# Editing a minibinder against NADH-quinone oxidoreductase

The target was an NADH-quinone oxidoreductase sequence from a Chloroflexota bacterium: MLHPATTATLSPKEIVSRIESLAGPSYEKGRVDHGDAVVAVTPDAWPKLFEALRTDSELSFEQLIDITAVHWPLDDGREFELVWQFRSLSKNLYARVTTRLADGTGVNSATQTFASANYLEREVYDLFGIDFQGHPNLKRILLPQEYEGHPLRKEYPVEGPNFPEDAHRNDLFGELDPDDFWSAIDRAAEE

The starting design was an 86-residue minibinder: GEEELRRALNNLYYKFMREYKKAINEGEYREALRKIDKYHRIHMDILDREGPKAFSPKKARLVKLSTSEYFSNVRAGVLREYGPQL

This is the structural model for those sequences.
């Protein structure tokens, strides 16, 4: 059983302040969101900020554990939001850093600092078409499959999702079919 | 419009589910909780900013409520099933 051996060495607000300091003029906004530090920076923060986050003695973000993107087609000139999630194992810290991009622009790759970025950036490229300058092998993977080996589950009506009694198994944990979700929303909105 | 926002939210849901299941399958239950919280926050941020532009006021409220309840219920399930292992 995994048990944390290290207490977080900074509060989320202290993490925000430290990242603001590292980002300098590229800093846009910081917040604490459900206990996590979240910092928005302009695209010119990268790639220098990747190295700063990894090597800062108080943050020591050794891992980039996730890159995700959201497409906001209604936000002209800011259609994509990239989200990097960083983990410090040694200090037991998490942070999210975000950057807004215009459609058709790219961002510097994190692969020079974080090996995990290789696969993460390829997946974002495949899903969203976002270019990562400096990535050594940015090729489209075949489009992501729906959840292989697990049927989608129909569980969550408009009044809110409820776990069935046997939802404690992994393959029953909260899966929903988006078509069912939207059908329930549409039905409730007509009432 | 509304169809574009639905598609974006669906794509985000599928990315969440893949990462969440990976964390659960690897026994990384604290990471699973962080993935739930991550995607809950991203969904709420998207819905606060784009929901009113894409949906009627009633539908925007319903989507926000149902999405928040979904993530809250998934989170509670993880704590119930794996809480002693955290």

The binder's first and third helices initially met the target between F173 and E191, a stretch including the hydrophobic L176, P178, F181, W182 and I185. All structures and binding outcomes here were computed, and none was measured. Each mutant was compared with the parent sequence, meaning the best design up to that point.

## The first helix and the interface margins

The first edit was E to R at position 19, a first-helix residue with no stable target contact. Computationally, the mutant bound comparably to the parent sequence, and it was set aside. The binder adopted a different pose, in which the arginine only grazed target Y119.

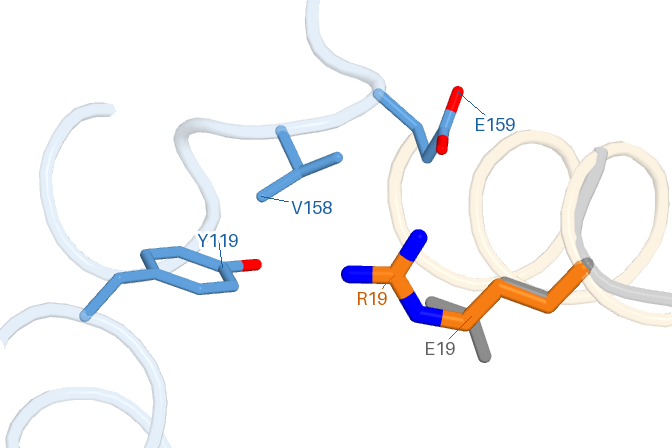
E to R at position 19 near target Y119, V158 and E159, with the old binder overlaid on the new pose (old side chain gray, new orange, target residues blue). Only one of the repeated predictions is pictured each time, with dashes for its possible hydrogen bonds; some don't hold up in repeat predictions, and the text doesn't count them.

The next mutant combined L to I at position 5, E to Q at position 50 and K to M at position 58. Only binder K58, in the third helix, had engaged the target, touching A189 and hydrogen bonding to the backbone of A188 and E191. The predicted interaction lost strength, and the edits were dropped. In a different pose, methionine still touched A189 but could not supply those hydrogen bonds, a plausible cost, although no edit was isolated.

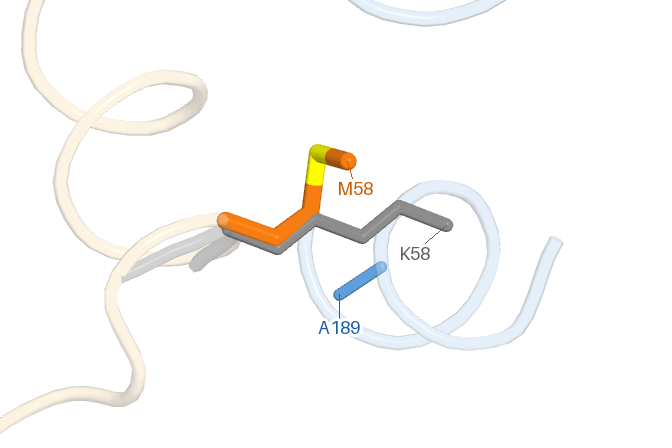
K to M at position 58 beside target A189, with the old binder overlaid on the new pose.

R to E at position 18 replaced a first-helix arginine that brushed target E123. It was a neutral change for predicted binding and was not retained. The pose shifted and the glutamate found no partner, suggesting that the original contact had contributed little.

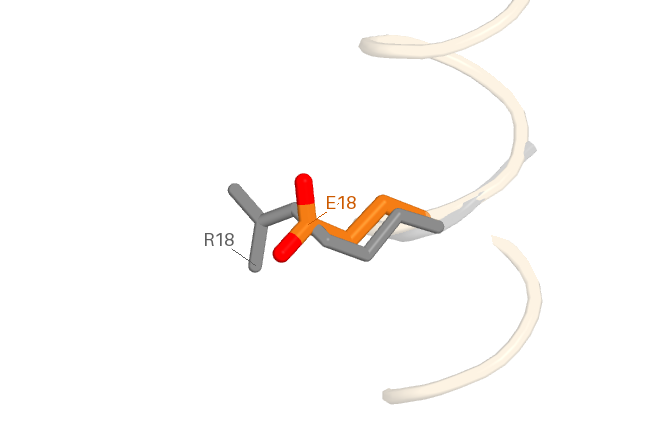
R to E at position 18, with the old binder overlaid on the new pose and no target residue close enough to draw.

R to E at position 7, K to N at position 38 and G to S at position 77 altered one residue in each helix, none in steady contact with the target. Given these edits, the binder was expected to bind better, and it became the parent sequence. Of the three, only N38 made contact, against target Q85. The pose shifted, bringing binder L5 and A8 against target W72, and binder K15 against target L127. This broader interface may explain the gain, which cannot be assigned to one edit.

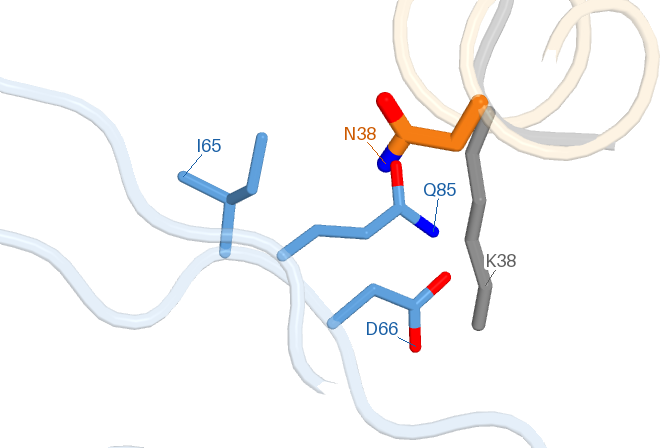
K to N at position 38 near target I65, D66 and Q85, with the old binder overlaid on the new pose.

## The target's W72 loop and F173

E to S at position 4 replaced a glutamate that lay against target P73 and L74, hydrogen bonded to the L74 backbone and sat near D75. The edit strengthened predicted binding and was carried forward. Serine still touched L74, though the hydrogen bond disappeared, as did a salt bridge between binder R41 and target D36. Relief of repulsion from the acidic D75 probably outweighed these losses.

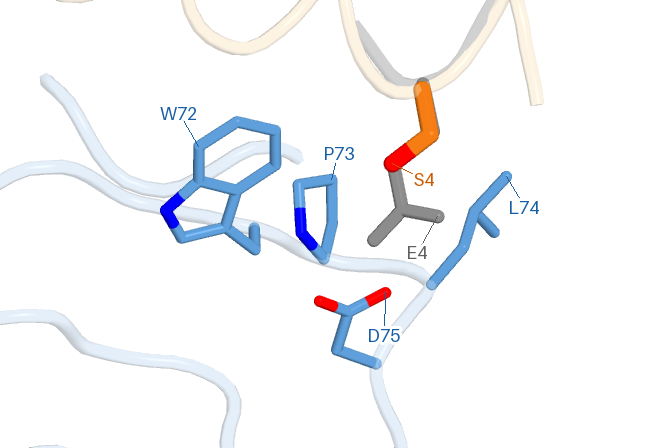
E to S at position 4 beside target W72, P73, L74 and D75.

Y to H at position 20 changed a first-helix tyrosine that had no consistent contact in this parent sequence. Predicted binding was weaker, so tyrosine stayed. Both the histidine and binder M17 now touched target F173, so the contacts did not explain the decline.

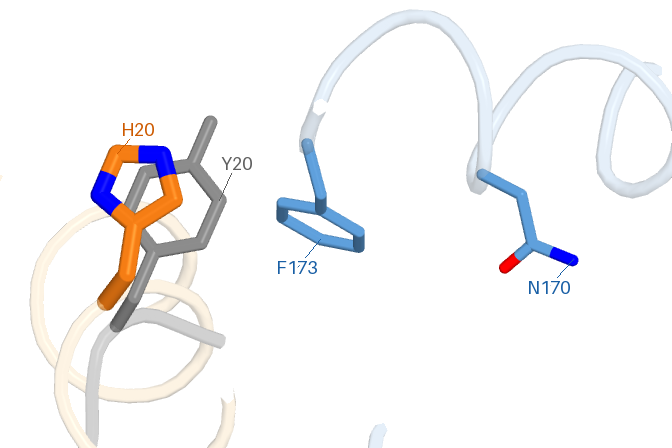
Y to H at position 20 near target N170 and F173.

One helical turn along, I to M at position 24 replaced another residue without a steady partner. In the calculation, this mutant bound much as the parent sequence did, and it was not kept. The flexible methionine reached target F173 and the bridge from binder R41 to target D36 returned, apparently to little benefit.

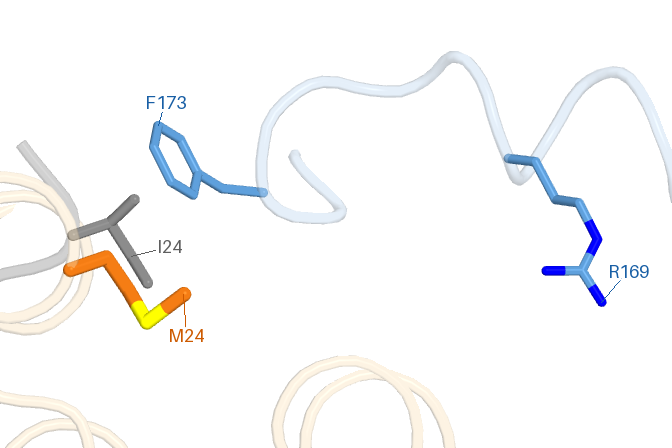
I to M at position 24 near target R169 and F173.

## The target surface around T68, H71 and L127

N to Y at position 11 enlarged a first-helix residue that lightly touched target H71 and L152. The modelled interaction lost a great deal of strength, and the edit was rejected. Tyrosine made no lasting contact. As the pose shifted, binder N25 reached target F173, but binder S4 left target L74 and binder K15 left target L127 and F128. The ring may have been too bulky for the original arrangement.

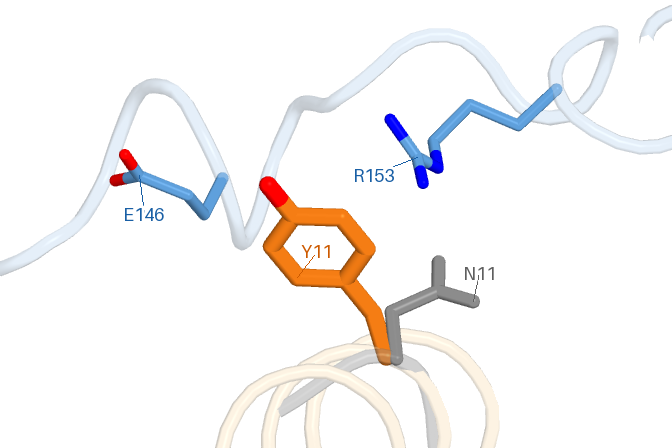
N to Y at position 11 near target E146 and R153, with the old binder overlaid on the new pose.

N to H at position 11 was then paired with I to L at position 42, where the second-helix isoleucine rested on target T68 and V83. The pair was a major setback for predicted binding and was discarded. Leucine kept those partners, histidine found none, and binder N38 lost a hydrogen bond to target D66. A ring at position 11 again looked unsuitable, although leucine may have contributed.

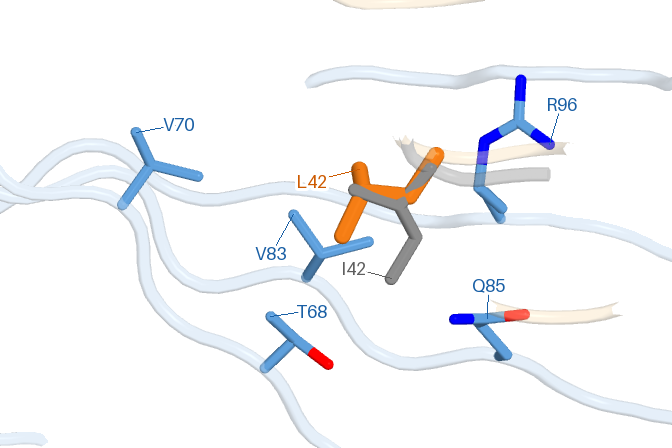
I to L at position 42 among target T68, V70, V83, Q85 and R96.

K to E at position 15 accompanied E to Q at position 19. The lysine had touched target L127, F128 and L152, while the glutamate lay near the acidic target residues D66 and E123. With both edits, the binder was predicted to bind better, and it became the parent sequence. Binder E15 touched target F128, and binder Q19 met target L127. Hydrogen bonds formed from binder N11 to the target H71 backbone, and from binder N38 to target T68 and Q85. Removing repulsion at position 19 may have helped, but arginine there had been neutral in an earlier background, and neither edit was tested alone.

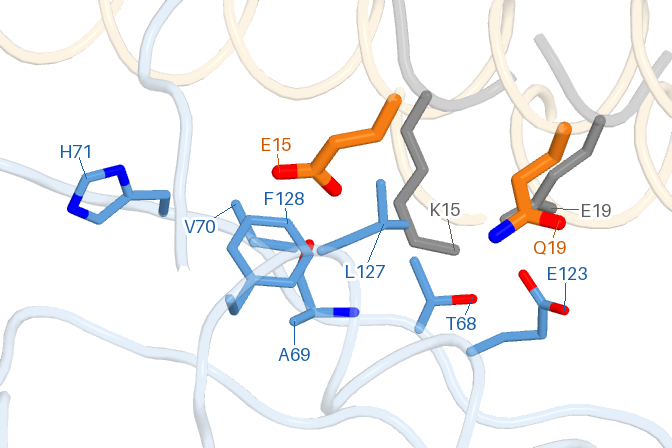
K to E at position 15 and E to Q at position 19, with target T68, A69, V70, H71, E123, L127 and F128.

## The target surface around Y119 and F163

K to R at position 21 was combined with K to F at position 22. Binder K21 had formed a salt bridge with target E159, while binder K22 skimmed target Y119. Predicted binding was left essentially as it was, and the lysines stayed. Arginine bridged to target E175 and touched D166 and L172, while phenylalanine met target L142. Exchanging one acidic partner for another probably offered little, and the added packing brought no evident advantage.

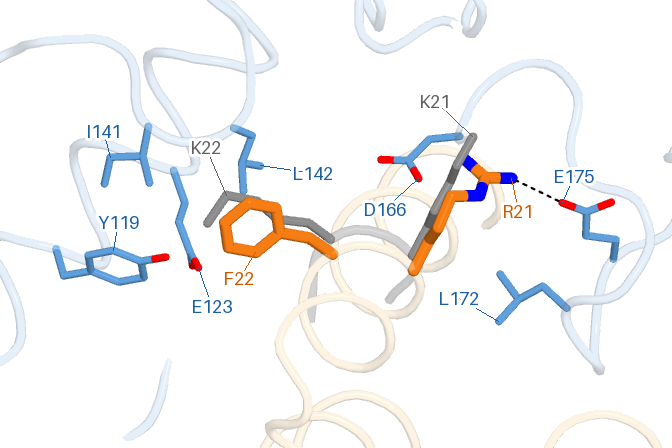
K to R at position 21 and K to F at position 22, with target Y119, E123, I141, L142, D166, L172 and E175.

The next mutant carried N to R at position 25, previously without a steady contact, and Y to V at position 39, where tyrosine lay against target T68. Its predicted binding was stronger than that of the parent sequence, which it replaced. Arginine only brushed target F163, and valine had no stable partner. Binder E15, K21 and R34 gained contacts with target L127, F173 and I65, respectively, while the hydrogen bonds gained by the previous parent sequence disappeared. The smaller valine may have let neighbouring residues settle, though its effect was not isolated.

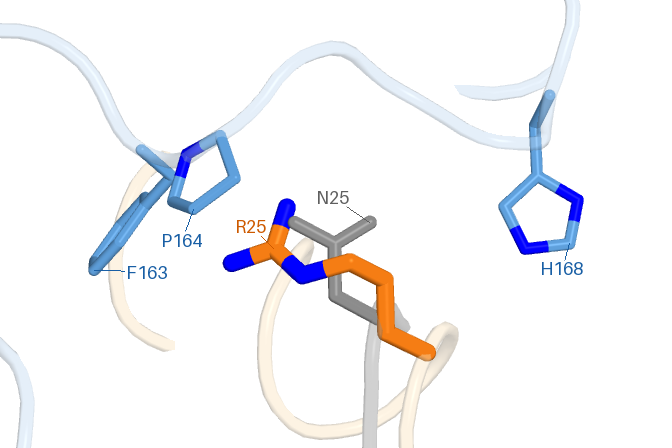
N to R at position 25 near target F163, P164 and H168.

## The target's D66 strand and its surroundings

S to E at position 4 was paired with N to E at position 38. Serine had touched target L74, while asparagine hydrogen bonded to target D66 and, through its backbone, to Q85. Computationally, the mutant compared very unfavorably with the parent sequence and was dropped. Neither glutamate held a contact, the pose shifted, and binder L5, E7 and A8 left target W72 and P73. Repulsion from target D75 and D66 was a likely cause, consistent with the earlier result at position 4.

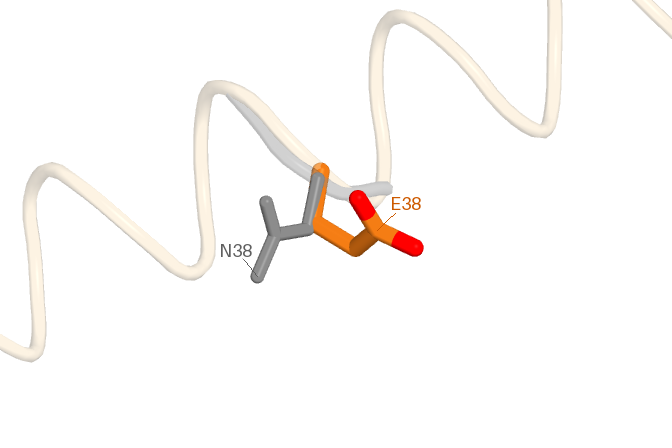
N to E at position 38, with the old binder overlaid on the new pose and no target residue close enough to draw.

E to I at position 15 replaced a glutamate that touched target L127 and F128 and hydrogen bonded to the A69 backbone. The predicted interaction weakened sharply, so glutamate stayed. Isoleucine kept the hydrophobic contacts but lacked the hydrogen bond, and in the shifted pose binder Y20, K21 and I24 lost target F173. The polar tip of glutamate may have helped hold the helix in place.

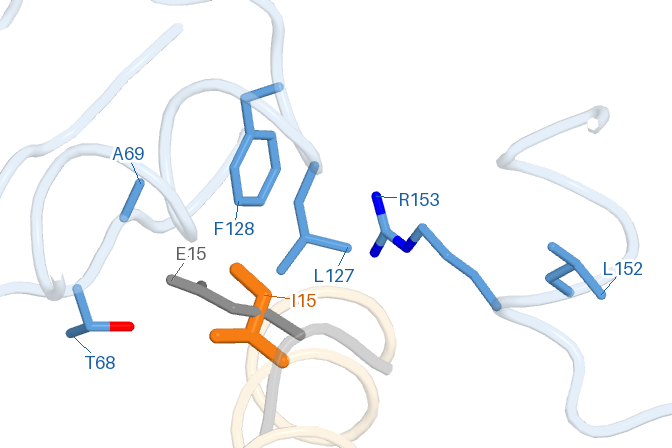
E to I at position 15 among target T68, A69, L127, F128, L152 and R153.

Y to L at position 14 came with I to W at position 42. Tyrosine had touched target V158 and P178, and isoleucine target T68 and V83. Together the edits were a large setback for predicted binding and were rejected. Leucine retained only P178, while tryptophan kept T68 and reached target A69, V124, L127 and F128. Binder E15 and N38 lost their hydrogen bonds to target A69 and D66, respectively. The large ring probably crowded out these polar contacts, though losing tyrosine may also have mattered.

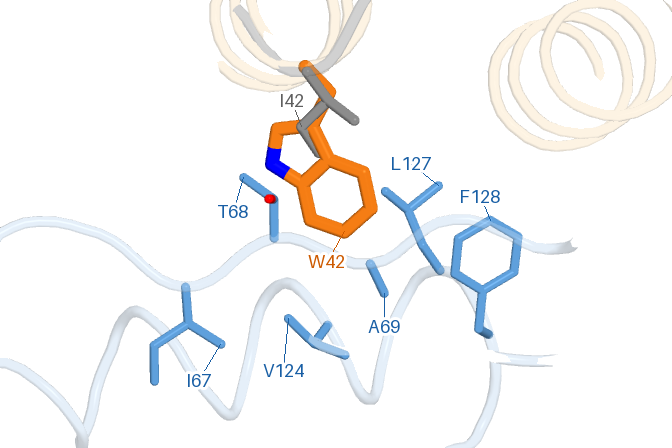
I to W at position 42 among target I67, T68, A69, V124, L127 and F128, with the old binder overlaid on the new pose.

## The resulting interface

The best design overall was: GEESLREALNNLYYEFMRQYKKAIREGEYREALRKIDNVHRIHMDILDREGPKAFSPKKARLVKLSTSEYFSNVRASVLREYGPQL

It carried S4, E7, E15, Q19, R25, N38, V39 and S77. It was predicted to bind far better than the starting design, with a confidently modelled interface that now included the second helix.

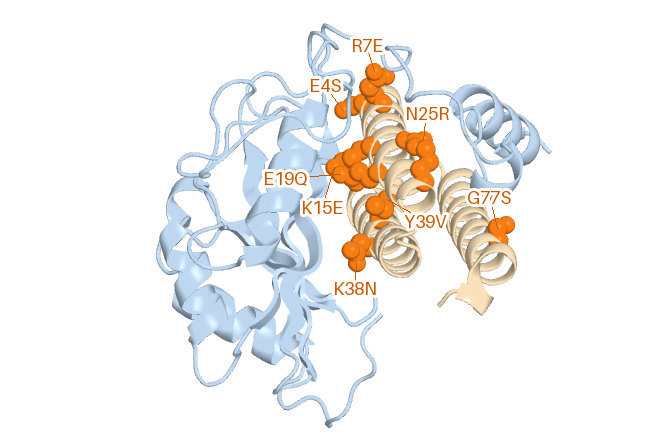
The final complex, with the target pale blue, the binder pale orange and side chains that differ from the start shown as orange spheres.

In the original patch, the predictions favored a binder with hydrophobic L9, F55 and V63 against target W182, aromatic Y13 and Y14 against target P178, and basic R6 and K59 beside target D186. Most of these positions were never varied, so their importance was inferred from contacts. Binder L5, A8 and I46 added nonpolar contact with target W72.

Among the edited positions, the predictions favored a small neutral residue at 4, asparagine at 11 and 38, glutamate at 15 to reach the target A69 backbone, and tyrosine at 20. Less certainly, they favored glutamine at 19, isoleucine at 42 and lysine at 58. They disfavored acidic side chains facing target D66 or D75, rings at position 11, and hydrophobic replacements that gave up hydrogen bonds.